# Designing a minibinder against PhnG

This site on PhnG, a subunit of alpha-D-ribose 1-methylphosphonate 5-triphosphate synthase, mixes greasy patches with charged side chains, many of them arginines. A binder has to cover the hydrophobic surface, which spans strands and a neighbouring helix, without burying charges that have no partner. All structures and binding effects described here are inferred by computation, and none is measured.

Target sequence: MISADRKDAASQTASGRKRAADLLARAERSELSAVWDALPEKPTAHPVRGPETGLVMVRGRIGGGGAPFNLGEVTVTRATVRLESGSIGHAQALGTDREKARLAAIFDALWQEEATRDFVEQALLSPIAERIAAADRRKADETAATRVDFFTMVRGDN

Starting binder sequence: GETVTFVLDLPDGDESDTYTYTLDDDENIFVDVFAERKGDKVDVEVFFWRIDDDGQLYFFDYQELTVEIPEDEDKVKIEVTLN

Predicted structure:
Amino acid sequence: MISADRKDAASQTASGRKRAADLLARAERSELSAVWDALPEKPTAHPVRGPETGLVMVRGRIGGGGAPFNLGEVTVTRATVRLESGSIGHAQALGTDREKARLAAIFDALWQEEATRDFVEQALLSPIAERIAAADRRKADETAATRVDFFTMVRGDN
Amino acid sequence: GETVTFVLDLPDGDESDTYTYTLDDDENIFVDVFAERKGDKVDVEVFFWRIDDDGQLYFFDYQELTVEIPEDEDKVKIEVTLN
Repeated sequence: MISADRKDAASQTASGRKRAADLLARAERSELSAVWDALPEKPTAHPVRGPETGLVMVRGRIGGGGAPFNLGEVTVTRATVRLESGSIGHAQALGTDREKARLAAIFDALWQEEATRDFVEQALLSPIAERIAAADRRKADETAATRVDFFTMVRGDN
Repeated sequence: GETVTFVLDLPDGDESDTYTYTLDDDENIFVDVFAERKGDKVDVEVFFWRIDDDGQLYFFDYQELTVEIPEDEDKVKIEVTLN
């Protein structure tokens, strides 16, 4: 019985880290830079890895039953940093923007620290999540508006 | 779930690397790992990513583990199970 409370707390932190990392990977450079520039004291971060750009092979299947095919190579930029506090931050982002990846890694590290977690959530992650949710709503509205019968539609306009 | 296995070299006491795996359904994932030696133990963080059909980067799992190795050993074998 008591282990359930401890598991819930540990699970919430791990789940929160997943959400934070996912949102940071989808951040725009301008979102990261704005929050960074607004910090009254910027943490010192030392590189552990990168920022560096690499390629990832993407495969997919469209339709069913067929062999998978290459969708192509996607460029990702990744970084790992250590703050002077000792916290390790890690980030990946599509594209070649090294500063975007570095800043995302720094905010991942700050999110892990109790003193700065709420700030990162409120100033950065929540606005990113809202932008993504708004974009998803707009895409769903446009898709629905272009279809003759939603319940019998063919998914061909994605 | 699926089990992902990799071996890291820690010549300077830490290492960060990326591995690509093909799962049973030919879906590619890539795995970022950071490992840091603390004596005869190695603390490991593992980050699991994929790119969805729309080309969007997607972080779908995070795991931590500790592995024991002798102090004079540079290599650590890591096994993690996807959920």

Each mutant is made from and compared with the reference, the best design so far, beginning with this 83-residue minibinder. Mutations are always in the binder.

1. N28W and D61F replace a loop asparagine lying against target R59 and a strand 5 aspartate paired with target K18. The combination is predicted to weaken binding and is dropped. The mutant cannot be placed reliably on the target, though lost charge pairing and added bulk are both plausible costs.

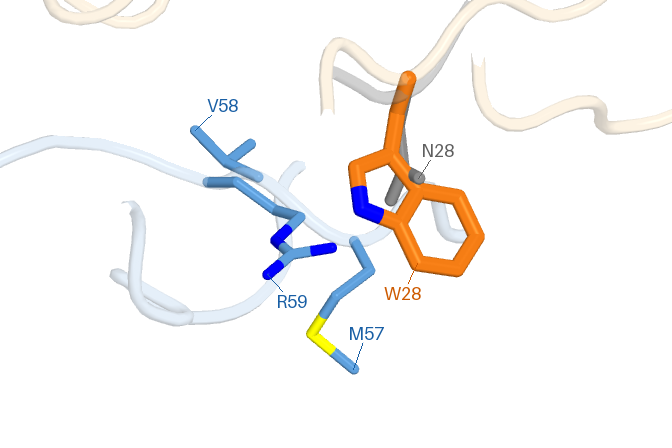
N28W near target M57, V58 and R59, with the old side chain gray, the new one orange and target residues blue. In every panel, a dashed line is a polar contact in that particular model; some don't hold up in repeat predictions, and the text doesn't count them.

2. E36D shortens the strand 3 acid that pairs with target R82, while I51P changes a strand 4 residue resting on target V58 and V74. Together they are expected to reduce affinity greatly, and neither is kept. No dependable binding geometry emerges. Proline may disrupt the strand, or aspartate may fall short of the arginine.

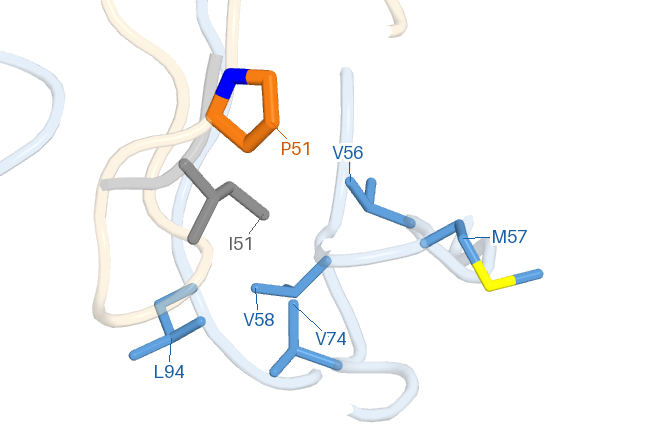
I51P with target V56, V58, V74 and L94.

3. L57D puts an acid on strand 5, where leucine nestles against target A25, Q92, A93 and L94. This is expected to hurt, so leucine stays. The new complex is too uncertain to read, but a carboxylate probably pays dearly for shedding water in this largely nonpolar patch.

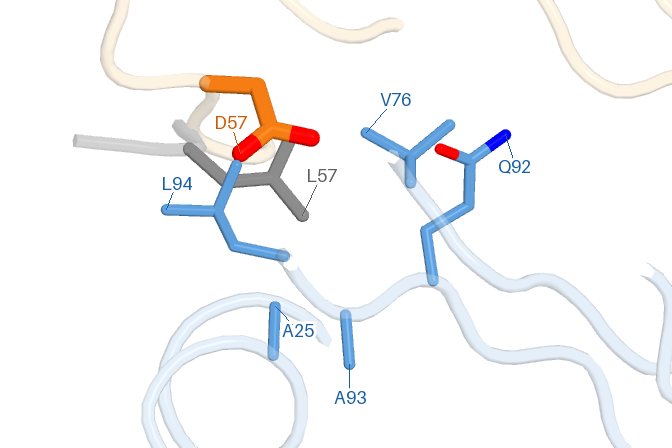
L57D laid onto the reference pose, with target A25, Q92, A93 and L94.

4. I51F enlarges the residue on target V58 and V74, and Y62E replaces a strand 5 tyrosine that leans on and hydrogen-bonds to target R17. The pair is predicted to weaken binding and is set aside. Binder F51 meets target V56 and V58, and E62 forms a salt bridge with target R17. However, the binder shifts and its D32 loses target H90, which may outweigh those gains.

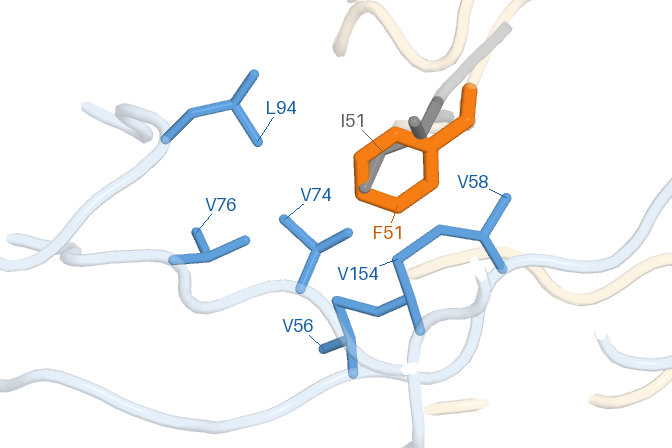
I51F among target V56, V58, V74 and L94.

5. F30T and F59A remove two rings, one on strand 3 against target V56 and Q92, the other on strand 5 against target K18, A21 and D22. This mutant is expected to enhance affinity greatly and becomes the reference. Binder T30 only grazes the old partners, while A59 keeps the backbone hydrogen bond to target D22. Binder D61 loses its salt bridge, but S16 gains target T80, and T18 and D32 engage target R78. Less bulk may let the sheet seat better, although the two mutations cannot be separated here.

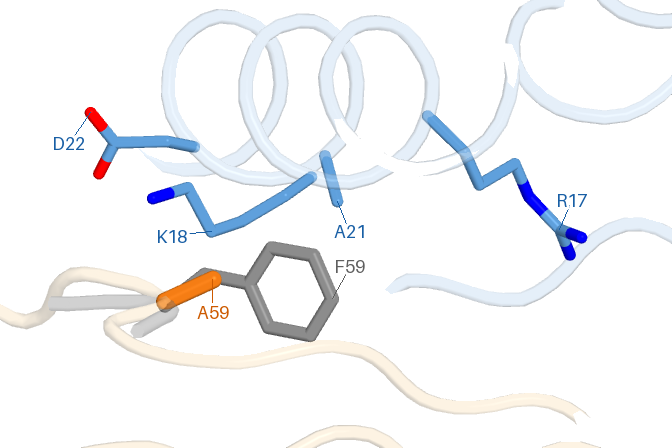
F59A beside target R17, K18, A21 and D22.

6. D26V removes a loop acid that pairs with target R61 and touches P68; F34Y adds a hydroxyl to the strand 3 ring on target V48 and I88. The changes are expected to reduce affinity, leaving the reference in place. Binder Y34 adds target H90 and a hydrogen bond to R82, but binder V26 finds no stable partner and D32 loses target H90. Either loss could be responsible.

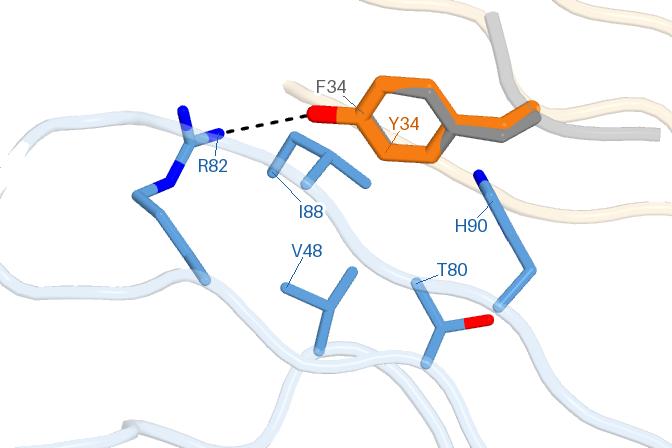
F34Y with target V48, R82, I88 and H90.

7. N28Y replaces an asparagine that touches target R59 and hydrogen-bonds to the target M57 backbone. W49T removes the strand 4 indole covering target A21, A25 and Q92. Binding is predicted to weaken sharply, and both are discarded. Binder Y28 lies along target M57 to R59, but T49 hardly reaches target Q92 and the binder moves. Uncovering the alanines is a plausible cause, though tyrosine may contribute.

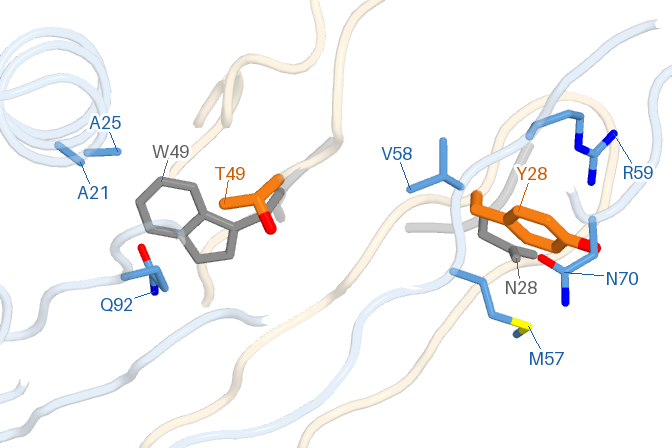
N28Y and W49T with target A21, A25, M57, V58, R59 and Q92.

8. A59Y returns a ring to the position where alanine sits against target D22. It is expected to hurt badly, so alanine remains. Tyrosine keeps the backbone hydrogen bond and contacts target A21, while binder F47 and W49 both lose that residue. A large side chain here seems to crowd its neighbours off the target helix.

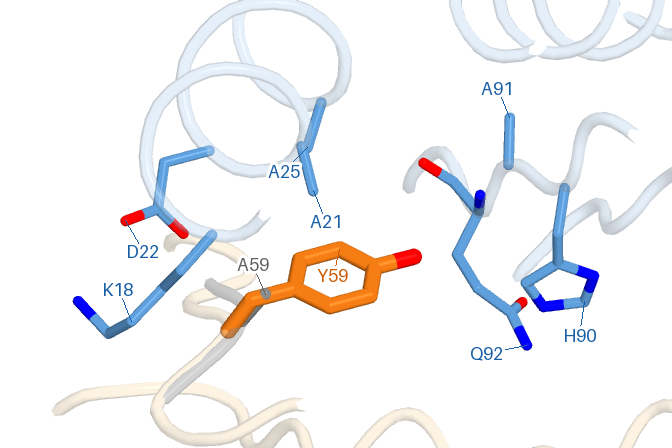
A59Y near target K18, A21, D22 and A25.

9. T18S trims a strand 2 threonine hydrogen-bonded to target R49 and R78, and D32K reverses a strand 3 charge that engages target R78 and H90. The mutant is expected to reduce affinity severely and is not retained. Binder S18 scarcely meets target R78, K32 bonds to target T80, and the pose changes. Replacing the arginine's acidic partner with a like charge is the likelier problem, but is not tested alone.

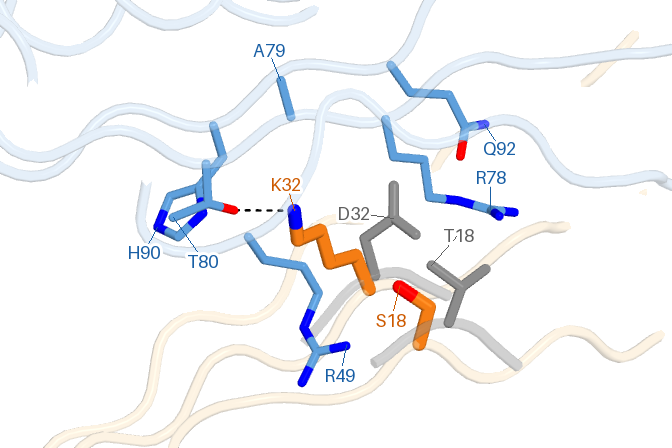
D32K and T18S with target R49, R78, T80 and H90.

10. F34V puts a small branched side chain where the ring rests on target V48 and I88. This is predicted to strengthen binding, giving a new reference. Valine touches target H90 and the binder repositions: its S16 switches from target T80 to R82, its T18 gains a backbone hydrogen bond to target R49, and its D14 gives up target R82. The smaller residue probably allows a more favorable seating of strand 2.

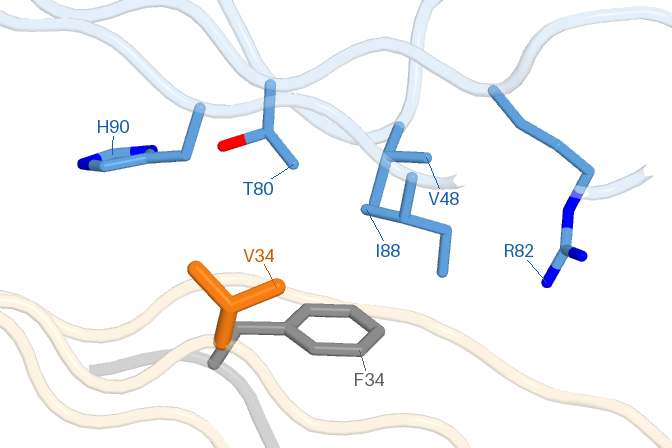
F34V with target V48, T80, R82, I88 and H90.

11. S16V replaces the strand 2 serine that touches target V48 and bonds to R82, while Y58R changes a strand 5 tyrosine just brushing target D22 and R26. Predicted affinity is essentially unchanged, and the reference stands. Binder V16 contacts target V48 and I88. Binder R58 pairs with target D22 but also approaches the positive R26, and binder T18 loses hydrogen bonds, so gains and losses may cancel.

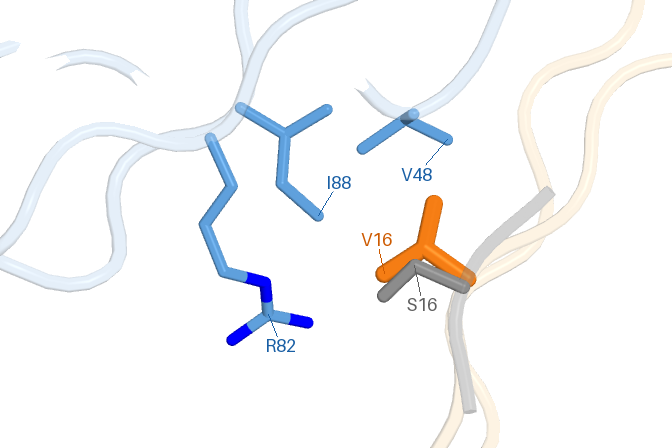
S16V beside target V48, R82 and I88.

12. T30F and V34F restore the original strand 3 rings, where the smaller residues contact target V56 and H90 respectively. They are expected to hurt greatly and are not carried forward. Both contacts survive and binder F34 adds target I88, yet the binder shifts and its T18 loses the backbone bond to target R49. This again suggests that bulk on strand 3 interferes with seating.

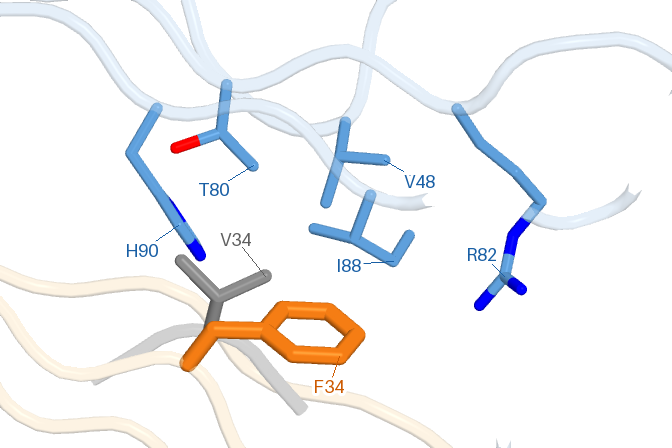
V34F with target V48, R82, I88 and H90.

13. F60L alters a strand 5 residue that only skims target K18. Binding is predicted to stay about the same, so phenylalanine remains. Leucine makes a backbone hydrogen bond to that lysine, but the side chain itself appears to matter little.

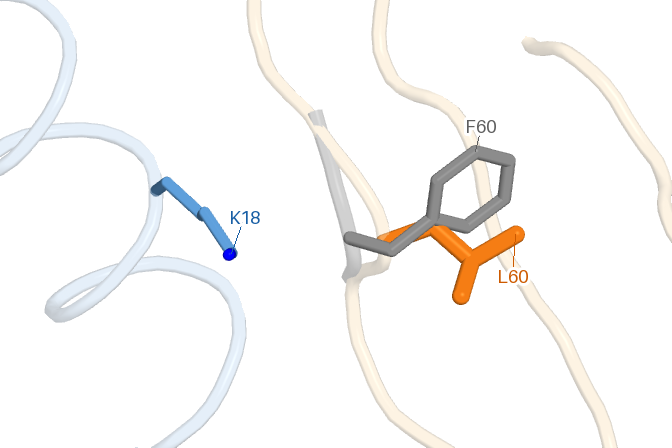
F60L next to target K18.

14. T20S and T22E change two strand 2 threonines, the first against target R78 and the second without a lasting contact. The pair is expected to enhance affinity, and this mutant becomes the reference. Binder S20 still touches target R78, while E22 reaches target V56 and hydrogen-bonds to the target M57 backbone. The longer glutamate may help by extending the interface, although neither mutation is tested alone.

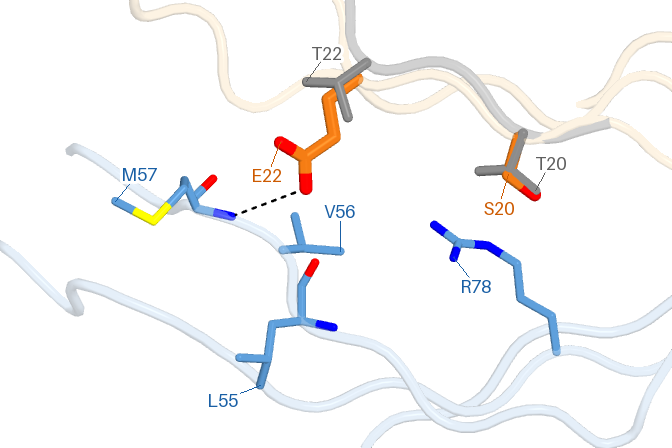
T22E and T20S with target L55, V56, M57 and R78.

15. E73Q neutralizes a loop glutamate that has no consistent target partner. It is predicted to weaken binding and is dropped. Glutamine also stays clear of the target, yet the pose moves and strand 2 rearranges its contacts. Nothing at the mutated position explains why.

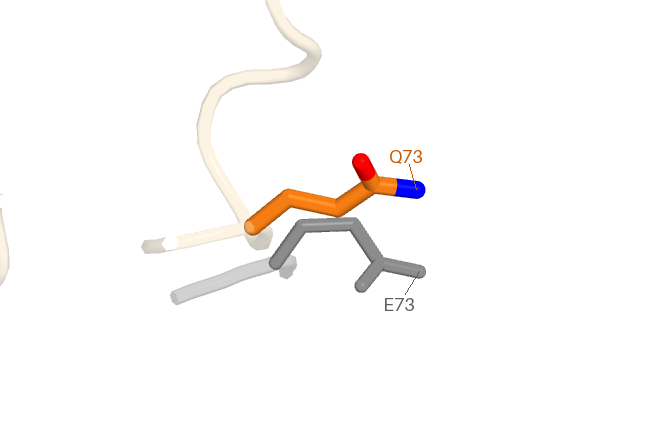
E73Q, with no target residue close enough to draw.

16. S16P substitutes proline for the serine contacting target V48 and R82. Affinity is expected to remain similar, and serine is kept. Proline rests on target V48 and I88, and binder S20 gains a hydrogen bond to target R49, perhaps offsetting the bonds that binder D17 and T18 lose to that arginine.

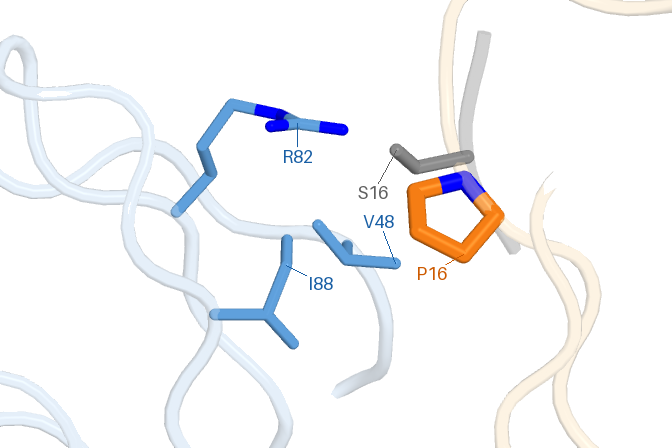
S16P with target V48, R82 and I88.

The best design is mutant 14, which carries T20S, T22E, F30T, F34V and F59A. Together these are predicted to strengthen binding greatly over the start, with a confidently modelled interface.

Final binder sequence: GETVTFVLDLPDGDESDTYSYELDDDENITVDVVAERKGDKVDVEVFFWRIDDDGQLYAFDYQELTVEIPEDEDKVKIEVTLN

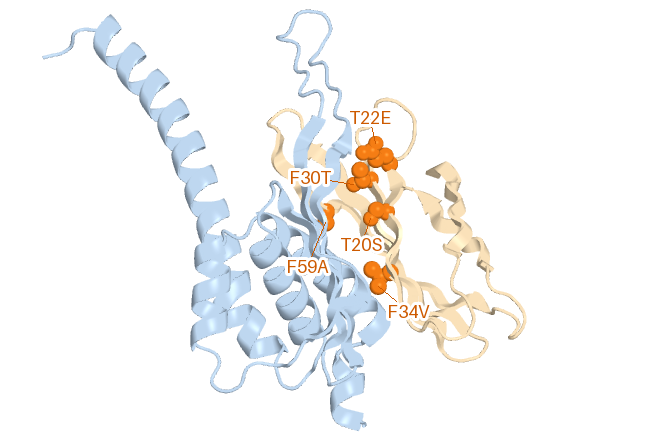
The final complex, with the target pale blue, the binder pale orange and side chains that differ from the start as orange spheres.

The predictions favor a binder that keeps hydrophobic side chains at F47, W49, I51 and L57, covering target A21, A25, V58, V74 and L94, and pairs them with small residues at 34, 59 and probably 30. Around these, binder acids D17, D26, D32, E36 and E45 meet target arginines R49, R59, R78, R82 and R17 respectively, while binder T18, E22, N28 and Y62 supply hydrogen bonds. Binder positions 16 and 60 appear tolerant.

The predictions argue against rings at binder positions 34 and 59, an acid at 57 and, for unclear reasons, glutamine at 73. Paired mutations also cast suspicion on a ring at 28 or 30, a positive charge at 32, a small residue at 49 and proline at 51. On this target, a side chain that lets the whole sheet settle often seems worth more than a larger one with extra local contacts.